A phenylalanine on a helix of the target, the bacterial NADP-reducing hydrogenase subunit HndA, stands out at this site, with tyrosines close by and a stretch of strands and loops beyond. The starting binder is a 64-residue helical minibinder that lays its second and third helices across this surface.

Target sequence: MQKTLAASPGTLRKRIKTLHEHYRDQPGALLTILETVQDSDECRYLSEESLTMVSEVTGVPLSRVWSVATFYSYFNLSPQGKHTITVCRGTACHTRGSLNLLREAMALMGVPDFREDEETVFTTADRLFTVRVVACFGQCALAPVVEVDGVIYSRVTVSQLCSLINGLRKGGKK

Starting binder sequence: SRLRKRIEALLKRMREKFPDFYEEFGEYFLRKLEKNPNMSEQEELRMLRRVEALMAKIEAAAAQ

Predicted starting complex, target first:
Amino acid sequence: MQKTLAASPGTLRKRIKTLHEHYRDQPGALLTILETVQDSDECRYLSEESLTMVSEVTGVPLSRVWSVATFYSYFNLSPQGKHTITVCRGTACHTRGSLNLLREAMALMGVPDFREDEETVFTTADRLFTVRVVACFGQCALAPVVEVDGVIYSRVTVSQLCSLINGLRKGGKK
Amino acid sequence: SRLRKRIEALLKRMREKFPDFYEEFGEYFLRKLEKNPNMSEQEELRMLRRVEALMAKIEAAAAQ
Repeated sequence: MQKTLAASPGTLRKRIKTLHEHYRDQPGALLTILETVQDSDECRYLSEESLTMVSEVTGVPLSRVWSVATFYSYFNLSPQGKHTITVCRGTACHTRGSLNLLREAMALMGVPDFREDEETVFTTADRLFTVRVVACFGQCALAPVVEVDGVIYSRVTVSQLCSLINGLRKGGKK
Repeated sequence: SRLRKRIEALLKRMREKFPDFYEEFGEYFLRKLEKNPNMSEQEELRMLRRVEALMAKIEAAAAQ
């Protein structure tokens, strides 16, 4: 059962070069390149190898590439679990719904004593889920908001989130 | 749309209060809005989340 090969380093380098040439001298070029590299990675993260490659191709100093990648919390610097759950909590709002959502979800996934801080990432031991807790300095008018595998759900209930999690657990056994 | 207007308002505030961060991060989102006039509601929600999280990070960094 061999597989599907991940994109080769030569293919990734060529793609980065194409993006660099297309966005040359445009604001936000580095973010665009990094987002594309992360989104195309098999484990949806930015490896040290890929960050070095971005630096080499674009001419941006590696220290700057790292600074951008570490500052913007959208970027993952470690391999992500098969499914990603992001719970958004506004800092201006102490919504009991978002905290309860997180607690119930983590308990369902076998981590009942999970304690959040503003920027917490947790991957379950079976690597089925990566849970991310994010805090926004601003209003989240659609609270509670949860993102599951790139799909945004607003005004999410505990029941809805648990159903999504259970569905992913059963589907993942195939 | 209402979500697009909220994103634009956040980016305007970022430009006014944090011009260096706006130049590094904010202009990327503005260009995405300009290039994608027909974004779906899901795409707009996802972008709003990204911009709000970024703004919170910027404001926390500025408070140091």

Every structure and every change in binding described here is a prediction, and none has been measured. Each round makes its substitutions in the running best, which at first is the starting binder.

## Round 1

Q: What happens when binder Glu27 goes to Leu in helix 2 and Arg50 to Trp in helix 3?

A: The pair is computed to be favorable and is carried forward. Leu27 rests against target Pro27, as the glutamate did. Position 50 gives up a salt bridge to target Glu35 and a hydrogen bond to target Tyr74, and instead spreads its indole over target Tyr72, Ser73 and Tyr74. A broad ring plausibly suits this aromatic loop, though neither substitution can be credited alone.

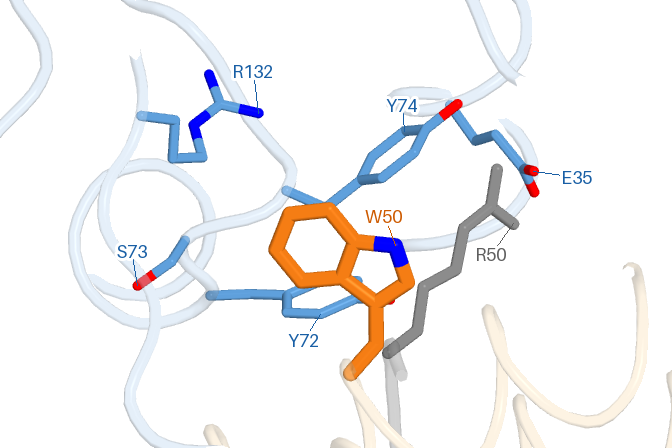
Arg50 to Trp, with the old side chain gray, the new one orange, and target residues including Glu35, Tyr72 and Tyr74 blue. These views use one predicted model apiece and draw its polar contacts as dashes; the text counts only contacts that most of the models share.

## Round 2

Q: How does binder Arg31 to Phe, in helix 2, fare?

A: It scores far below the running best and is dropped. Arg31 lies against target Tyr23, whereas the variant has no reliable placement on the target. A flexible, polar side chain may fit here better than a rigid ring.

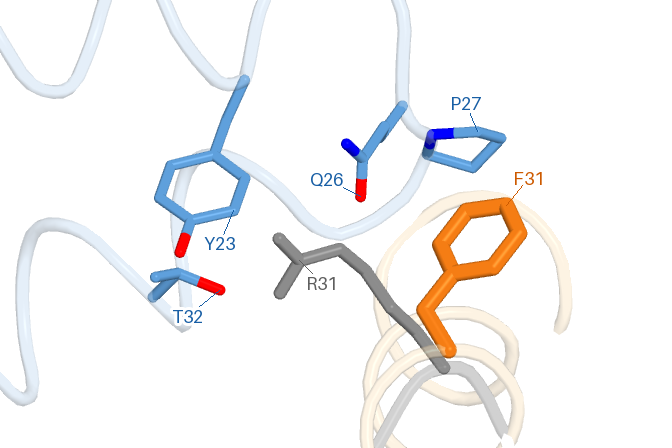
Arg31 to Phe near target Tyr23, Gln26, Pro27 and Thr32.

## Round 3

Q: What does binder Trp50 to Met do?

A: Predicted affinity is much lower, so Trp50 stays. With methionine, the calculation cannot settle on a bound arrangement. A slender chain probably cannot cover target Tyr72, Ser73 and Tyr74 as the indole does, which suggests that hydrophobicity alone is insufficient.

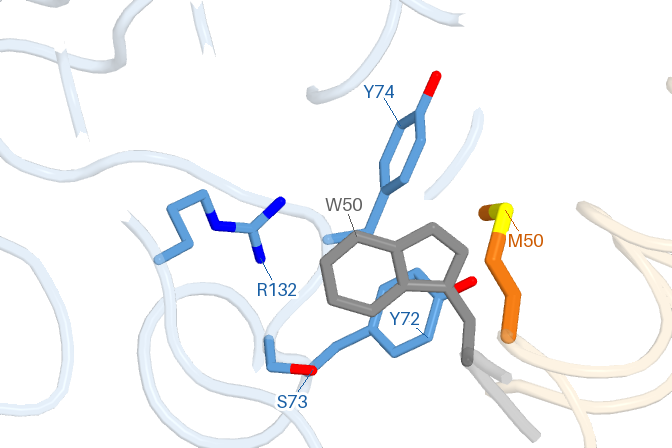
Trp50 to Met beside target Tyr72, Ser73, Tyr74 and Arg132.

## Round 4

Q: What follows from binder Gln42 to Met with Arg49 to His, both in helix 3?

A: The pair is strongly disfavored by the calculation and discarded. In the running best, Gln42 hydrogen-bonds to the backbone of target Ile152, while Arg49 touches target Phe137 and forms a salt bridge with target Glu147. Methionine cannot make glutamine's bond, but the variant's pose is too uncertain to interpret, and either substitution could be responsible.

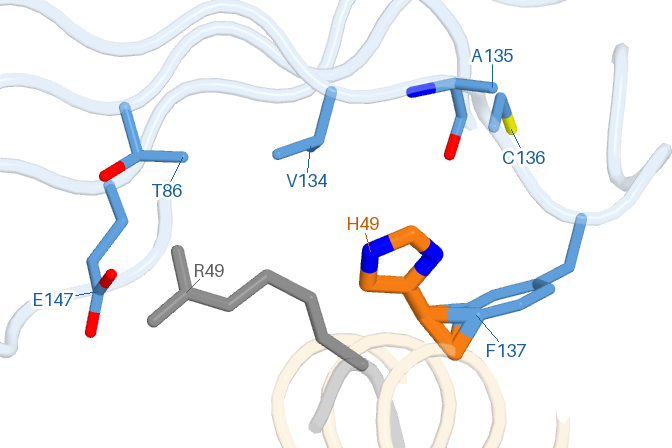
Arg49 to His near target Val134, Phe137 and Glu147.

## Round 5

Q: What about binder Phe25 to Leu in helix 2, together with Ala61 to Ser in helix 3?

A: This is a far poorer predicted binder, and neither substitution is kept. Phe25 nestles among target Leu31, Val68, Phe71 and Tyr72, while Ala61 only grazes that same Phe71. Leucine may underfill the hydrophobic patch, although the variant gives no dependable structure and the two effects are not separated.

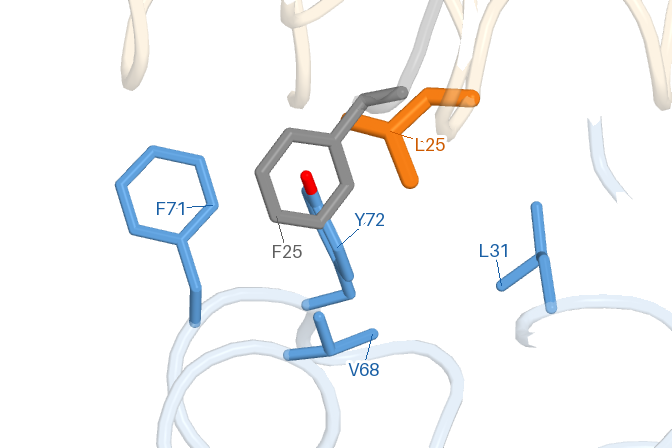
Phe25 to Leu among target Leu31, Val68, Phe71 and Tyr72.

## Round 6

Q: How does the design respond to binder Glu24 to Gln, in helix 2?

A: The substitution is computed to be highly unfavorable, and Glu24 remains. The glutamate forms a salt bridge with target Arg64 and leans on target Val68, while the variant cannot be placed with confidence. Glutamine has nearly the same shape, so the missing charge is the likely cause.

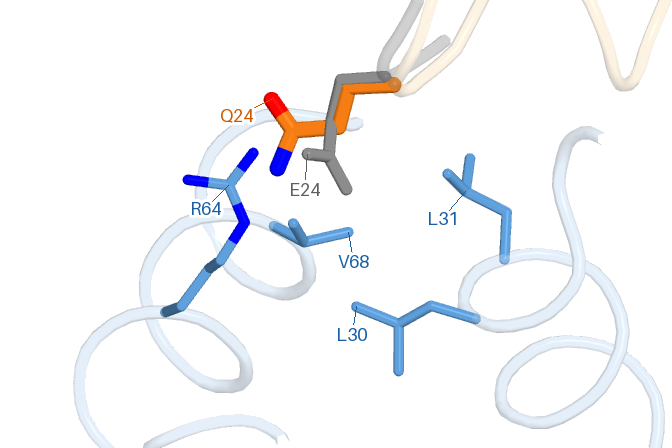
Glu24 to Gln, laid onto the earlier design's pose, near target Arg64 and Val68.

## Round 7

Q: What is the effect of binder Arg46 to Ser, in helix 3?

A: Predicted affinity is higher, and this becomes the running best. Arg46 lies against target Glu147 and Ile152, by this stage without a salt bridge, whereas serine hydrogen-bonds to that glutamate. Binder Trp50 also reaches target Val134, and binder Arg49 leaves target Phe137. A small hydrogen-bond donor may let the helix sit more comfortably against the target's strands.

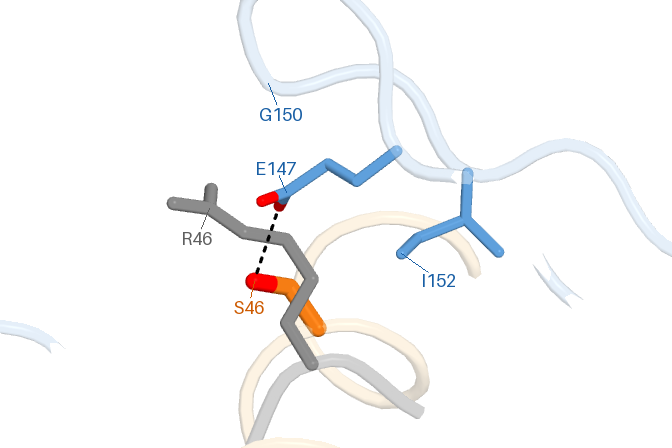
Arg46 to Ser beside target Glu147, Gly150 and Ile152.

## Round 8

Q: How does binder Tyr28 to Phe, in helix 2, compare?

A: It scores below the running best and is set aside. The ring still meets target Leu31, Thr32 and Glu35 and adds target Tyr74, but the hydrogen bond to Glu35 goes with the hydroxyl. Neighboring contacts shift too, with binder Trp50 leaving target Val134 and binder Leu54 leaving target Phe71. The hydroxyl probably helps position the helix.

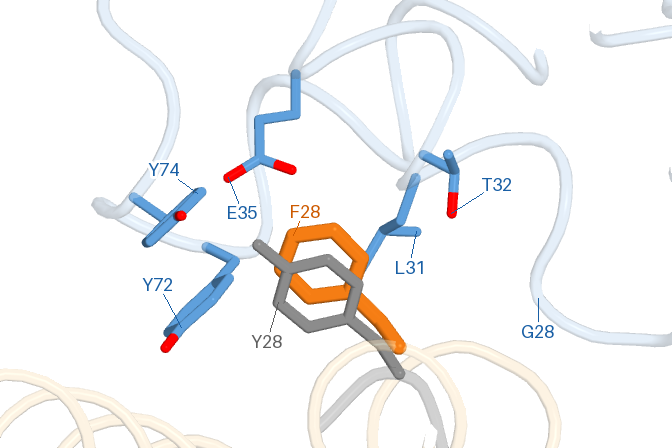
Tyr28 to Phe among target Leu31, Thr32, Glu35 and Tyr74.

## Round 9

Q: What comes of binder Glu52 to Lys, in helix 3?

A: Predicted affinity is about the same, so the running best stands. Glu52 merely brushes target Cys136, Phe137 and Gly138, while lysine contacts Gly138 and hydrogen-bonds to its backbone. The new bond may only repay the cost of restraining a flexible chain.

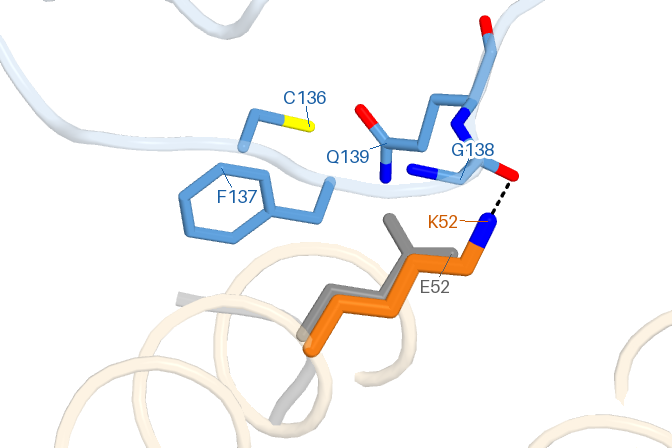
Glu52 to Lys near target Cys136, Phe137, Gly138 and Gln139.

## Round 10

Q: What does the calculation make of binder Glu24 to Lys?

A: It strongly disfavors the substitution, which is rejected. No trustworthy complex emerges, but lysine would put a positive charge where Glu24 pairs with target Arg64. Together with the glutamine result, this points to a need for negative charge here.

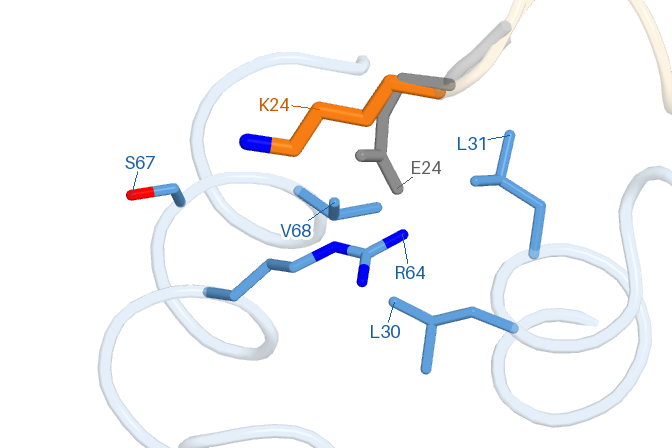
Lysine in place of binder Glu24, laid onto the earlier design's pose, near target Arg64, Ser67 and Val68.

## Round 11

Q: What happens with binder Arg49 to Met?

A: The variant is a better predicted binder and takes over as the running best. Arg49 touches target Cys88 and forms a salt bridge with target Glu147. Methionine instead lies against target Glu147 and Ile152, and binder Ala56 picks up target Cys136. Nonpolar packing on these strands seems worth more than the ion pair, so losing that pair is unlikely by itself to explain round 4.

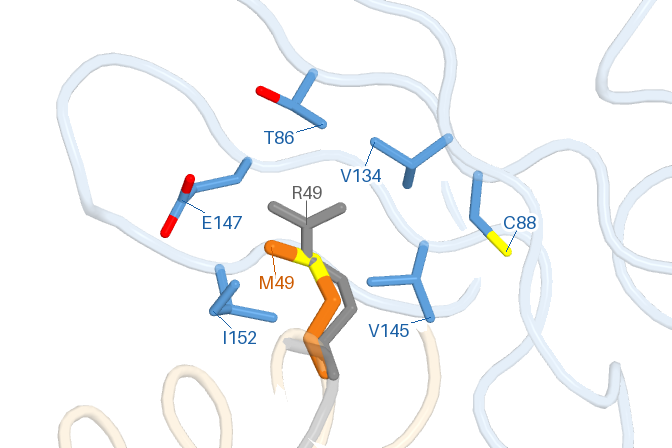
Arg49 to Met among target Cys88, Val145, Glu147 and Ile152.

## Round 12

Q: How does binder Lys57 to Phe, in helix 3, turn out?

A: It scores far below the running best, and lysine is retained. Both side chains press against target Phe71, but only lysine also hydrogen-bonds to its backbone. Contact between rings apparently cannot replace that bond.

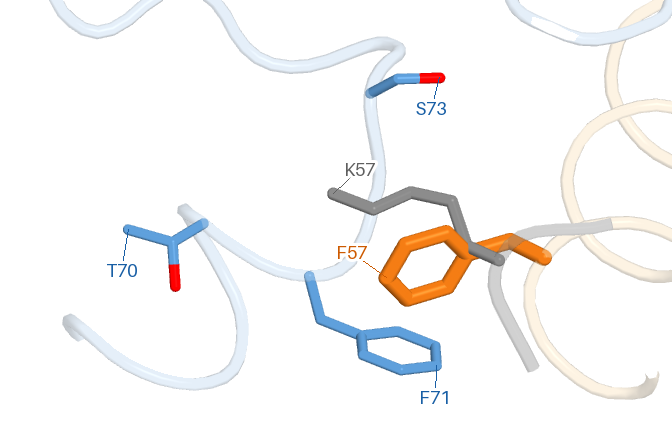
Lys57 to Phe beside target Thr70, Phe71 and Ser73.

## Round 13

Q: What does binder Ala53 to Leu, in helix 3, do?

A: It is computed to be roughly neutral and is not adopted. Alanine scarcely reaches target Ala135 and Cys136. Leucine meets target Val134, but binder Trp50 loses that same residue and binder Ala56 loses target Cys136. The extra bulk appears simply to redistribute packing.

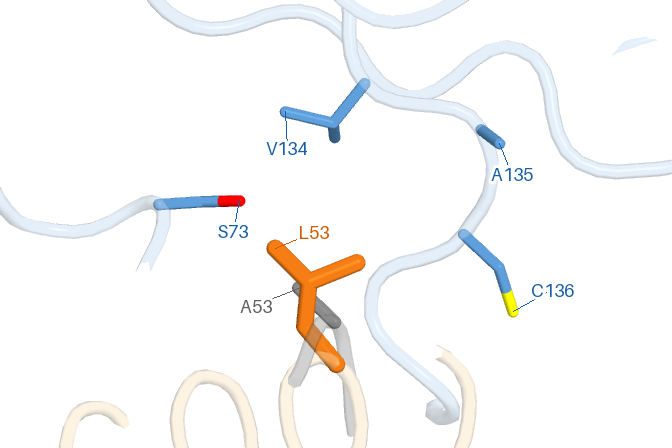
Ala53 to Leu near target Val134, Ala135 and Cys136.

## Round 14

Q: What if binder Tyr28 to Phe and Ala53 to Leu are combined?

A: Predicted affinity is lower, and the running best is unchanged. Leu53 again reaches target Val134, and Phe28 again lacks the hydrogen bond to target Glu35. Among other shifts, binder Arg31 loses its bond to target Thr32. Given rounds 8 and 13, the missing hydroxyl is the likelier cause.

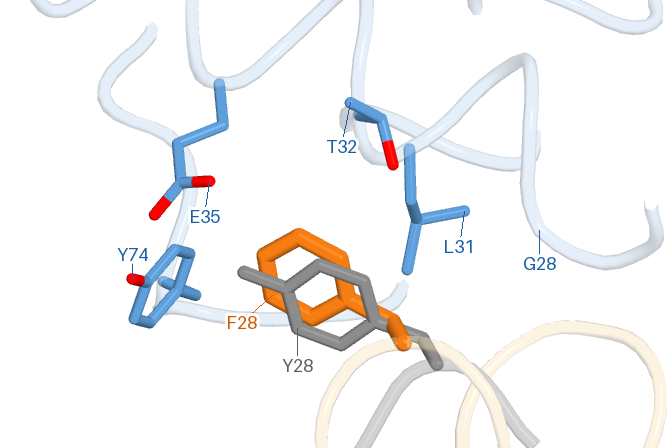
Tyr28 to Phe with target Gly28, Leu31, Thr32, Glu35 and Tyr74.

## Round 15

Q: How does binder Lys57 to Arg fare?

A: It scores about level with the running best, which keeps Lys57. Arginine preserves both the packing against target Phe71 and the hydrogen bond to its backbone. Set beside round 12, this suggests that the position needs a long, positively charged donor, and that either residue serves.

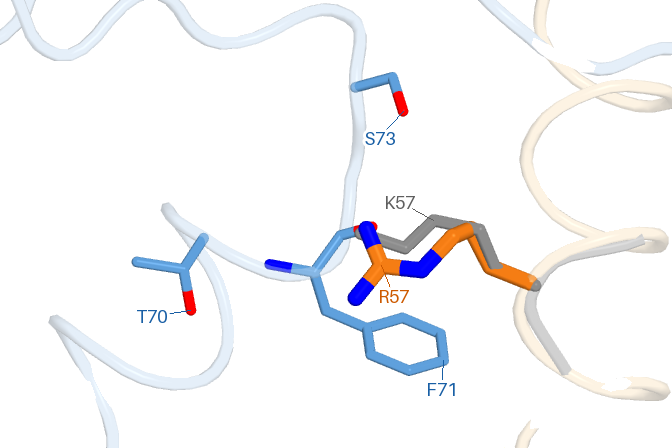
Lys57 to Arg beside target Thr70, Phe71 and Ser73.

## Round 16

Q: What results from pairing binder Glu52 to Lys with Ala53 to Leu?

A: The combination is computed to be unfavorable and is dropped, although each substitution alone is about neutral. Lys52 now rests on target Phe137, without the bond to target Gly138 seen in round 9. Leu53 meets target Val134 and Ala135, while binder Trp50 and Ala56 lose the same contacts as in round 13. Two long neighbors may compete for room along this loop.

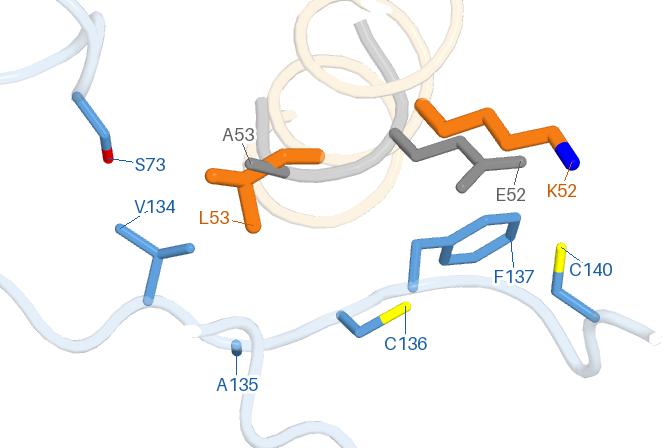
Glu52 to Lys and Ala53 to Leu near target Val134, Ala135, Cys136 and Phe137.

## Round 17

Q: What about binder Phe21 to Asp in helix 2, with Ala56 to Ile in helix 3?

A: Predicted affinity hardly changes, and neither substitution is carried forward. Phe21 touches target Phe71, whereas aspartate makes no lasting contact, and binder Phe25 slips from target Val68 and Tyr72. Ile56 keeps alanine's contacts with target Ala135 and Cys136 and adds target Phe137, while binder helix 1 reaches target Phe137 and Gln139. Gains on one side may offset losses on the other.

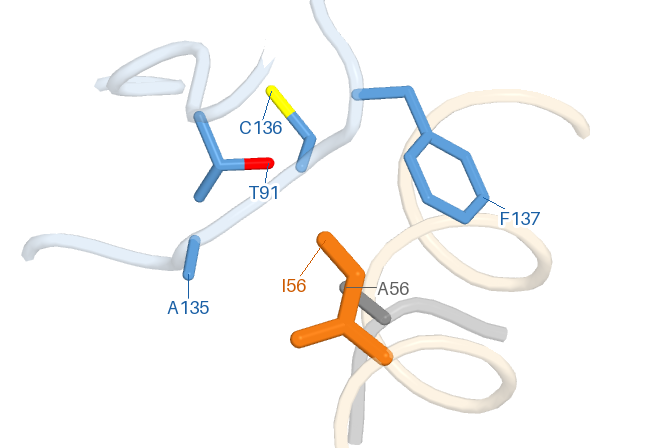
Ala56 to Ile near target Thr91, Ala135, Cys136 and Phe137.

## The resulting design

The overall best is the design from round 11, a far better predicted binder than the start. It carries Glu27 to Leu, Arg46 to Ser, Arg49 to Met and Arg50 to Trp.

Final binder sequence: SRLRKRIEALLKRMREKFPDFYEEFGLYFLRKLEKNPNMSEQEELSMLMWVEALMAKIEAAAAQ

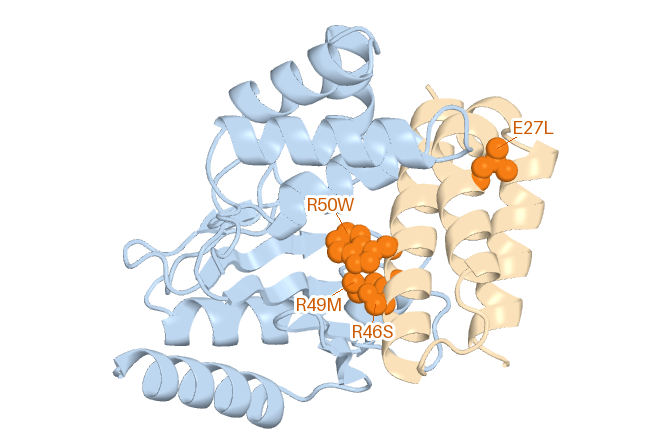
The whole final complex, with the target pale blue, the binder pale orange and the side chains that differ from the start as orange spheres.

## What this target wants

On binder helix 2, the predictions favor a negative charge at position 24 facing target Arg64, and a tyrosine at 28 donating a hydrogen bond to target Glu35. They also support keeping binder Arg31 and, on the evidence of a paired substitution, binder Phe25 in the hydrophobic patch around target Phe71.

On binder helix 3, they favor a small hydrogen-bond donor at 46 and a flexible nonpolar chain at 49, both against target Glu147 and Ile152. Position 50 does best with tryptophan across the target's tyrosine loop, and position 57 with lysine or arginine reaching the backbone of target Phe71.

The calculations disfavor neutralizing or reversing the charge at binder position 24, removing the hydroxyl at 28, putting methionine at 50 or phenylalanine at 31 or 57, and combining Met42 with His49. Lysine at 52 or leucine at 53 brings no predicted gain alone, and together they lower predicted affinity, so a new contact should be weighed against those it displaces.